# A minibinder against Bacteroidales 2-amino-4-hydroxy-6-hydroxymethyldihydropteridine pyrophosphokinase

This site asks a binder to cover nonpolar side chains that lie close to exposed carboxylates, which are costly to bury without a polar partner. It lies near the C-terminus of the target, 2-amino-4-hydroxy-6-hydroxymethyldihydropteridine pyrophosphokinase from Bacteroidales. All structures and binding effects described here are computed predictions, not measurements.

Target sequence: MKNKAIISIGSNEHRTANVKEVMEILTKHFPTIRFSTPQLTEPMDMPEDAKAFLNLIALFETDLDRETLEAKLKKLETKLGRDHDDDEEGIIPMDLDIIEWNDEVYKPQDMVRPYVVAGLEELDEL

Starting binder, 66 residues: MTKEELLQAVATVFRKVIRSAKKRGKKIRDLSLEEQIDFFKENLNGPNADEVLKEAEKILEEWEKQ

Structure prediction before any mutation:
């Protein structure tokens, strides 16, 4: 069974290096993955002094179920240095979320952001 | 509608509009605000359409400021 996933990728700490590393890891695990062009975005719902994010989306197919993919993405965030105390200070080395799964929207607040819409139009998603 | 239900409905229609525009060889981000709103109007129906459209318009207007 092939599931279609659209995920968001974000980082505002070591963002260029962390985005590059996570893209390499995700490509190794999900061979059909395609990435949108990364864009700088302003932090949302974060402390005023939080740094700008490097954001993109990715589209891929997987045999994993949604809950298993979610768990793997959370482990990957931690591997790249995400920490609860840093979150409260607006320091996000890696943020990975499932925004759409099998054409169903799971993160509607993310779905309407300009970088997500631009990424969907870039990736020729139907 | 609750705030969460409204945003879910808005996100769903954004997705419909992206697909509809693509079938016509267009990208939403390349359109004027008026053209964007027209696409949303064409893809909304049902008893909550006016409320969803109003929220979509606010989001599109916020895009203009970024």
């Amino acid at each position: 069974m092939k599931n279609k996933a659209i995920i968001s990728i974000g980082s505002n700490e070591h963002r260029t290096a962390n985005v590059k590393e996570v893209m390499e890891i995700l490509t190794k695990h999900f061979p059909t993955i395609r990435f949108s062009t990364p864009q700088l975005t302003e932090p949302m719902d974060m402390p005023e002094d939080a740094k700008a994010f490097l954001n993109l989306i990715a589209l891929f197919e997987t045999d994993l179920d949604r809950e298993t993919l979610e768990a793997k993405l959370k482990k990957l965030e931690t591997k790249l240095g995400r920490d609860h105390d840093d979150d409260e200070e607006g320091i996000i080395p890696m943020d990975l979320d499932i925004i759409e799964w099998n054409d169903e929207v799971y993160k509607p607040q993310d779905m309407v952001r300009p970088y997500v819409v631009a990424g969907l139009e870039e990736l020729d998603e139907l | 509608m609750t705030k969460e239900e409204l945003l879910q409905a808005v996100a769903t229609v954004f997705r419909k509009v992206i697909r509809s525009a693509k079938k016509r060889g267009k990208k939403i981000r390349d359109l004027s605000l008026e053209e964007q709103i027209d696409f949303f109007k064409e893809n909304l129906n049902g008893p909550n359409a006016d409320e969803v459209l109003k929220e979509a318009e606010k989001i599109l207007e916020e895009w203009e400021k970024q």

The binder's first helix runs across target P108, M111, V112 and V117, and presents basic side chains to target E100, D103, D124 and E125. The following loop meets target E121, while helix 3 lies against target V112 and P114. Each candidate makes one edit to the reference, the best design so far, and is compared with it.

## Helix 1 and the surrounding framework

The first candidate carries R19K in helix 1, where arginine forms salt bridges with target E100 and D103, touches L126 and sits near the like-charged K4. The edit is predicted to be tolerated, with no clear gain, so the starting design remains the reference. Lysine keeps only the L126 contact, while binder L7 picks up target V112. These salt bridges appear to contribute little net benefit.

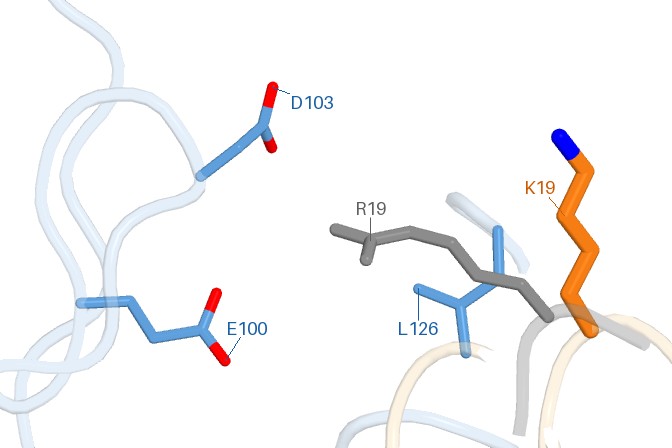
R19K beside target E100, D103 and L126, with the old side chain in gray, the new one in orange and target residues in blue. Throughout, dashed lines are the polar contacts of just the one model drawn; the description keeps to bonds found in a majority of the models.

E42A replaces a helix 2 glutamate that has no lasting contact with the target. Computed binding stays about level, and the edit is not kept. Alanine makes no steady contact either, which probably explains the indifference.

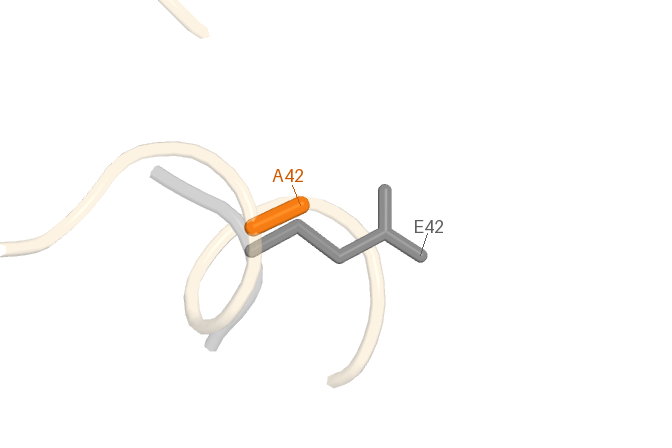
E42A, with no target residue near enough to be drawn.

In the loop, I28N changes a residue whose backbone hydrogen-bonds to target E121. Predicted affinity falls, and isoleucine stays. Asparagine preserves that bond and also rests against E121, but binder R19 loses target L126 and binder R29 loses target A118. A nonpolar side chain here may help hold the neighboring residues in place.

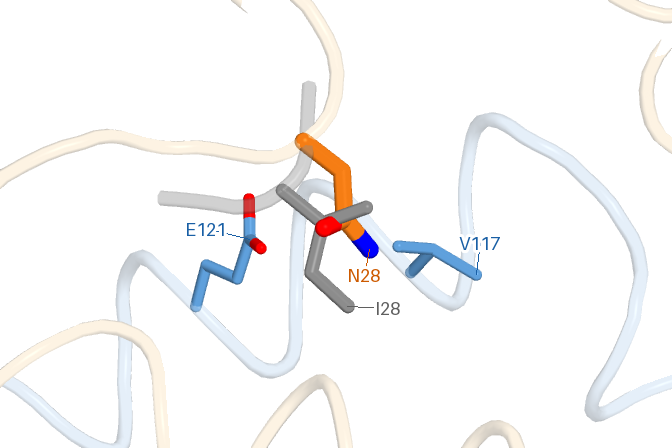
I28N with target V117 and E121.

I59V shortens a helix 3 side chain that leans on target V112. Predicted binding is essentially unchanged, so the reference stands. Valine still reaches V112, suggesting that the extra carbon of isoleucine is dispensable.

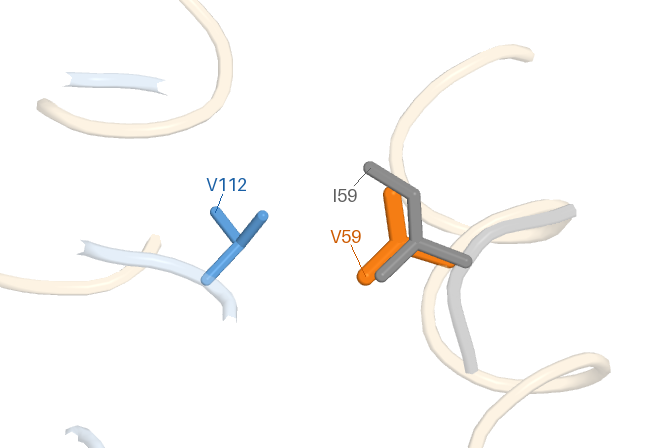
I59V next to target V112.

## The nonpolar face and the binder's C-terminus

I18M alters a helix 1 residue that touches target V117. Predicted affinity rises, and this candidate becomes the reference. Methionine retains V117 and extends to target L120, E121 and L126, so its longer, unbranched chain probably fills space that isoleucine cannot reach.

Other contacts shift too. Binder R15 trades its salt bridge with target E125 for a hydrogen bond to that residue's backbone, and binder W63 gains target R113. Binder R19 loses its bridges to target E100 and D103, another sign that they are expendable.

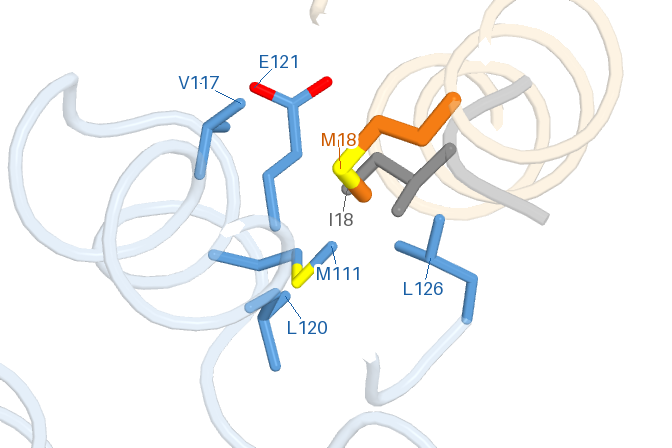
I18M among target M111, V117, L120, E121 and L126.

Earlier in helix 1, V10M replaces a valine that only grazes target V112. Computed binding goes down, and the edit is dropped. Methionine engages V112 no better, and binder W63 loses target R113. The added bulk may disturb the binder's own packing, though the contacts do not settle the cause.

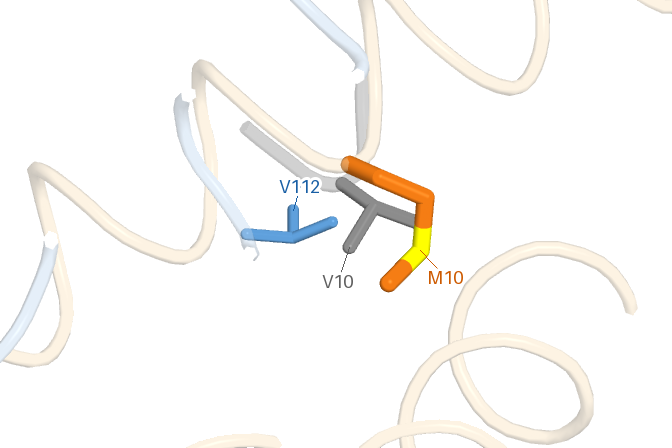
V10M near target V112.

Q66W changes the binder's C-terminal residue, which makes only glancing contact with target P114. The edit is predicted to be damaging, so glutamine remains. Tryptophan does settle against target P114 and Y115, and the contacts therefore do not explain the result. Covering more target surface is not enough to improve the prediction.

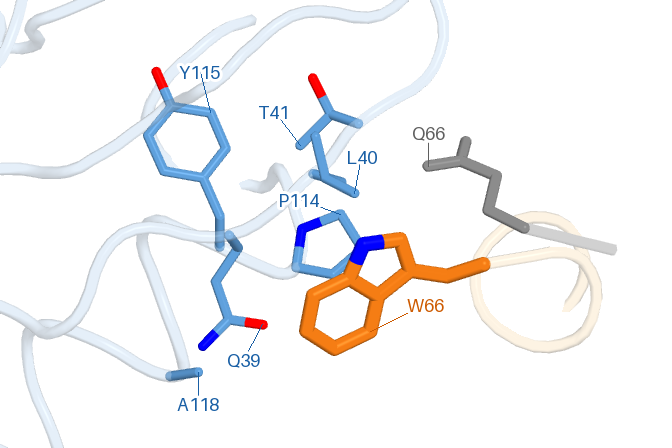
Q66W with nearby target residues, including Q39, P114, Y115 and A118.

## The acidic border

K22T edits a helix 1 lysine that pairs with target D124 and lies against L126. Predicted binding is weaker, and the reference keeps lysine. Threonine hardly reaches D124. Binder F14 also loses target V117, binder M18 loses target E121, and binder R15 loses its bond to the target E125 backbone. The return of binder R19's bridges to target E100 and D103 does not compensate. A long, positive side chain likely secures this end of the helix, and threonine's low helix propensity may add to the cost.

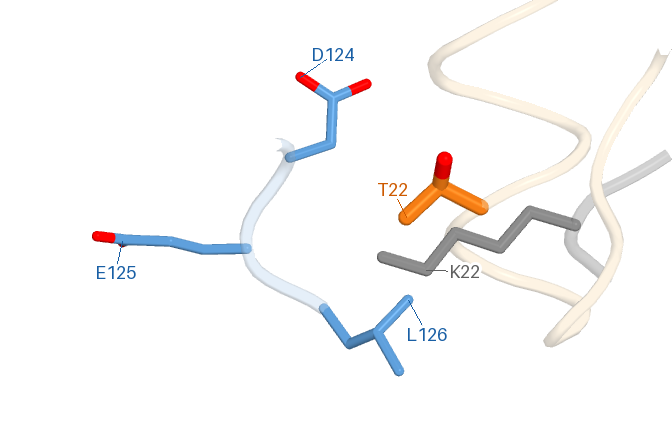
K22T facing target D124, E125 and L126.

R15K replaces a helix 1 arginine that forms a salt bridge with target E100, touches M111 and L120, and hydrogen-bonds to the E125 backbone. Predicted affinity holds steady, and the edit is not adopted. Lysine keeps the bridge and M111 and lies against E100, but gives up L120 and E125. Elsewhere, binder F14, K22 and R29 gain contacts with target M111, D124 and the A118 backbone, respectively, while binder L7 loses target Q109. Either long cation seems adequate here.

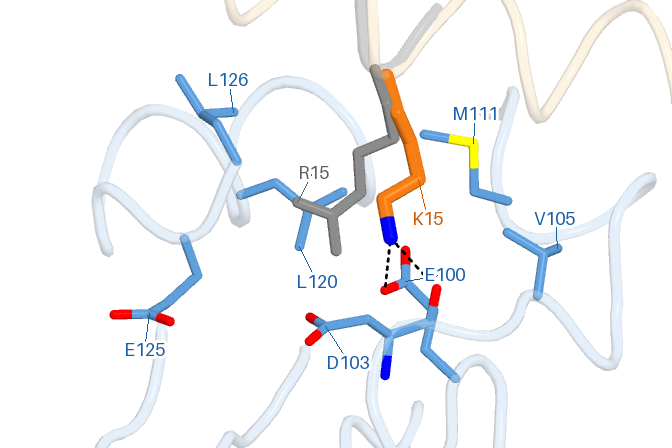
R15K with surrounding target residues, including E100, M111, L120 and E125.

K27E reverses the charge of a loop residue resting on target E121. The edit is predicted to be tolerated but is not carried forward. Glutamate stays against E121 despite their like charges, while binder L7 gains target V112 and binder R29 bonds to the target A118 backbone. Charge appears to matter little at this position.

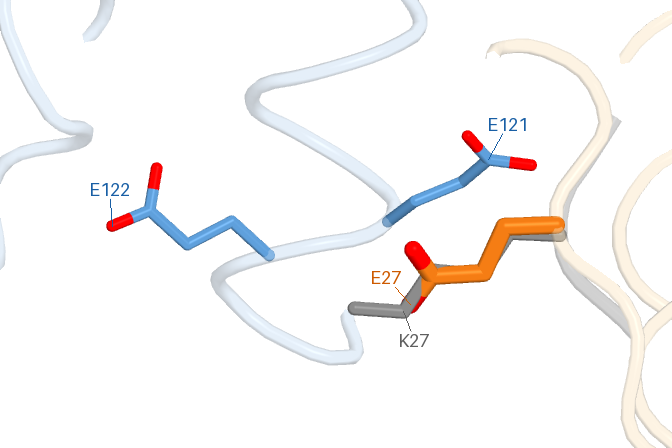
K27E beside target E121 and E122.

K27H puts an imidazole ring in place of the same lysine beside target E121. Computed binding hardly moves, leaving the reference as it is. Histidine also lies against E121, so the contact seems to accept different shapes.

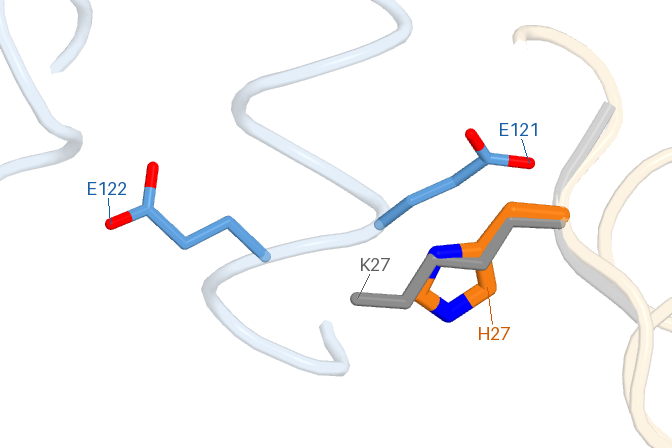
K27H beside target E121 and E122.

With K27L, the lysine touching target E121 gives way to a purely nonpolar side chain. Predicted affinity is again about the same, and lysine stays. Leucine maintains the contact, which suggests that it depends on simple packing more than on polar chemistry.

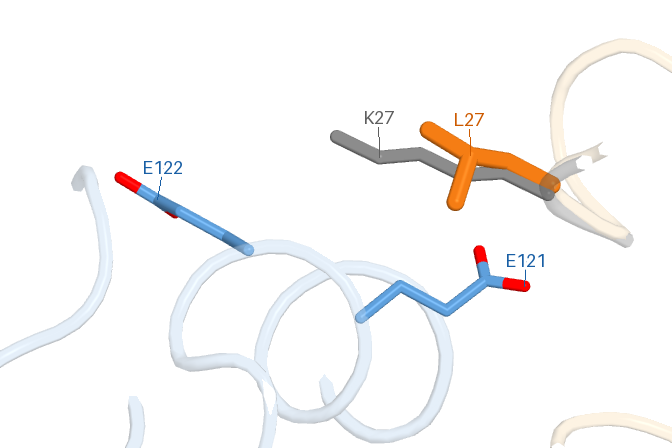
K27L beside target E121 and E122.

## The ends of helix 1 and the adjoining loop

Near the start of helix 1, L7M replaces a leucine that sits on target P108 and Q109. The edit is predicted to be advantageous and joins I18M in the reference. Methionine touches the same target residues, and the differences appear elsewhere. Binder A11 moves from target M111 to V105, binder F14 gains target M111, and binder K22 adds packing against target D124. Meanwhile, binder Q8 loses target P108 and binder W63 loses target R113. The flexible methionine may let the helix seat more favorably, although no single contact accounts for the gain.

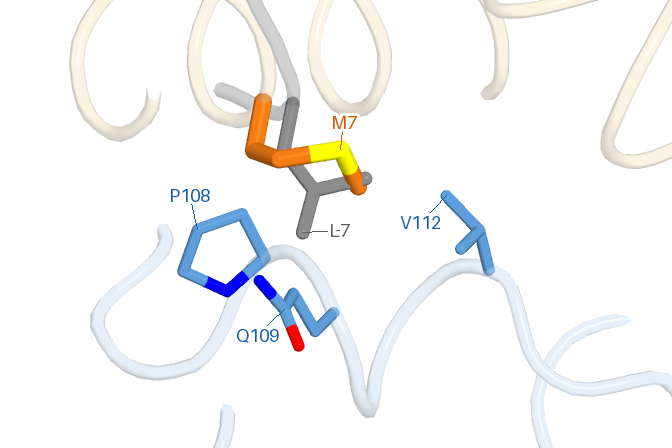
L7M with target P108, Q109 and V112.

K22R exchanges the lysine that touches target D124 and L126 and forms a salt bridge with D124. Predicted binding is comparable, so the reference is retained. Arginine preserves the bridge and the L126 contact. Read alongside K22T, this suggests that the position needs reach and positive charge, which either basic residue supplies.

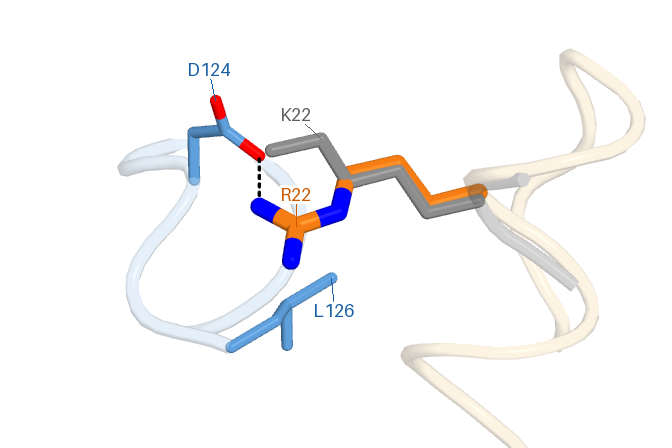
K22R facing target D124 and L126.

K27G removes the loop side chain that lies on target E121. Predicted affinity decreases, and the edit is discarded. Glycine scarcely meets E121, and binder K22, I28 and R29 lose their packing against target D124, V117 and A118, respectively. Since glutamate, histidine and leucine all serve in the previous reference, the likely problem is the absence of a side chain, a looser backbone, or both.

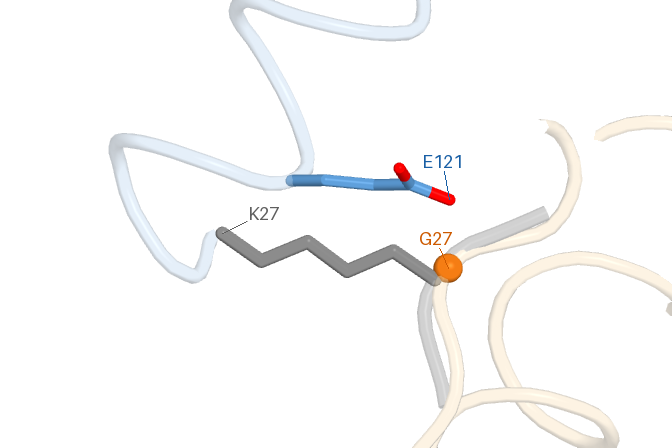
K27G next to target E121.

## The middle of helix 1 and the loop near target A118

A11L enlarges a helix 1 residue tucked against target V105 and P108. Computed binding goes down sharply, and alanine stays. Leucine touches V105 and M111 but leaves P108. Binder Q8 loses its hydrogen bond to the target V105 backbone, and binder F14 and R15 both lose target M111. New contacts from binder R19 to the target L126 backbone and from binder Q66 to target P114 do not offset this. Leucine probably overfills a tight space and pushes the helix out of position.

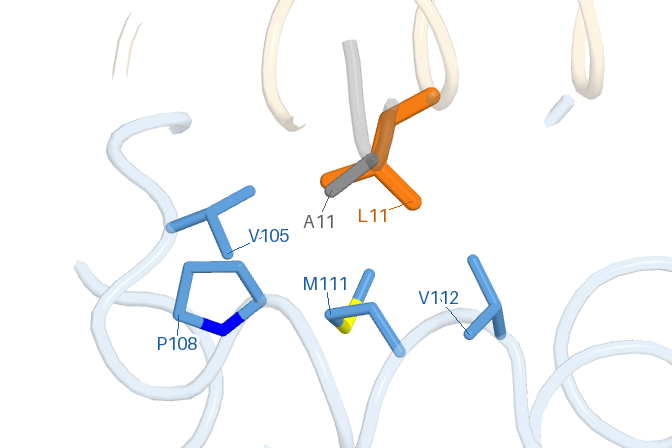
A11L among target V105, P108, M111 and V112.

R29L changes a loop arginine that touches target A118 and hydrogen-bonds through its own backbone to target E121. The edit is predicted to be tolerated, without displacing the reference. Leucine lies against target V117 and A118, but the hydrogen bond disappears, binder M18 loses target E121, and binder I28 loses target V117. The new nonpolar contact may roughly balance those losses.

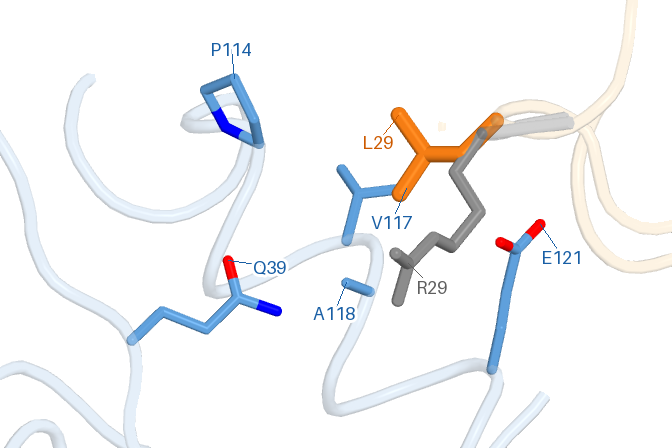
R29L with target Q39, P114, V117, A118 and E121.

F14A removes a helix 1 aromatic ring that covers target M111 and V112. Predicted binding is far weaker, so phenylalanine is retained. Alanine only brushes V112, and although binder A11 gains target M111, binder I28 loses target V117. The missing ring likely leaves a gap in the nonpolar center of the interface.

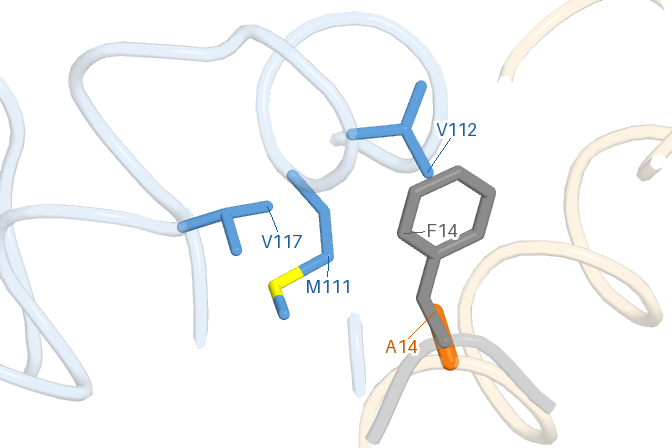
F14A with target M111, V112 and V117.

## The interface as a whole

The best design combines L7M and I18M. Its predicted binding is far stronger than that of the starting design, and its interface is modelled with confidence.

Final binder sequence: MTKEELMQAVATVFRKVMRSAKKRGKKIRDLSLEEQIDFFKENLNGPNADEVLKEAEKILEEWEKQ

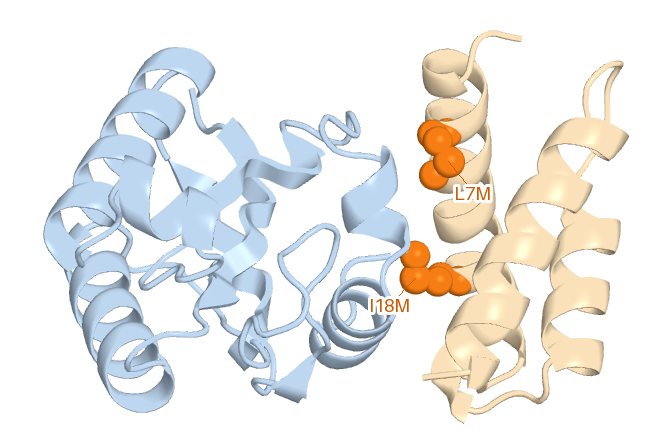
The final complex, with the target in pale blue, the binder in pale orange and the side chains changed by L7M and I18M as orange spheres.

The predictions favor an interface carried by helix 1, with side-chain size matched to each position. They prefer methionine at binder position 7 over target P108 and Q109, and methionine at 18 reaching target V117, L120, E121 and L126. Between them, they favor a small residue at 11 and a large nonpolar one, such as phenylalanine, at 14.

Along the acidic border, the predictions support lysine or arginine at binder position 22 for target D124. Either also serves at 15 for target E100, though no neutral residue is tried there, while the salt bridges from 19 appear optional. In the loop, position 27 accepts varied side chains, 28 prefers isoleucine to asparagine, and 29 takes arginine or leucine. Binder Q8 and W63 hydrogen-bond to the target backbone at V105 and V112, respectively, but their importance is untested.

Above all, the predictions argue against bulk at 11 and against trimming 14 to alanine. They also disfavor a short, neutral residue at 22, glycine at 27, and enlarging the peripheral positions with methionine at 10 or tryptophan at 66.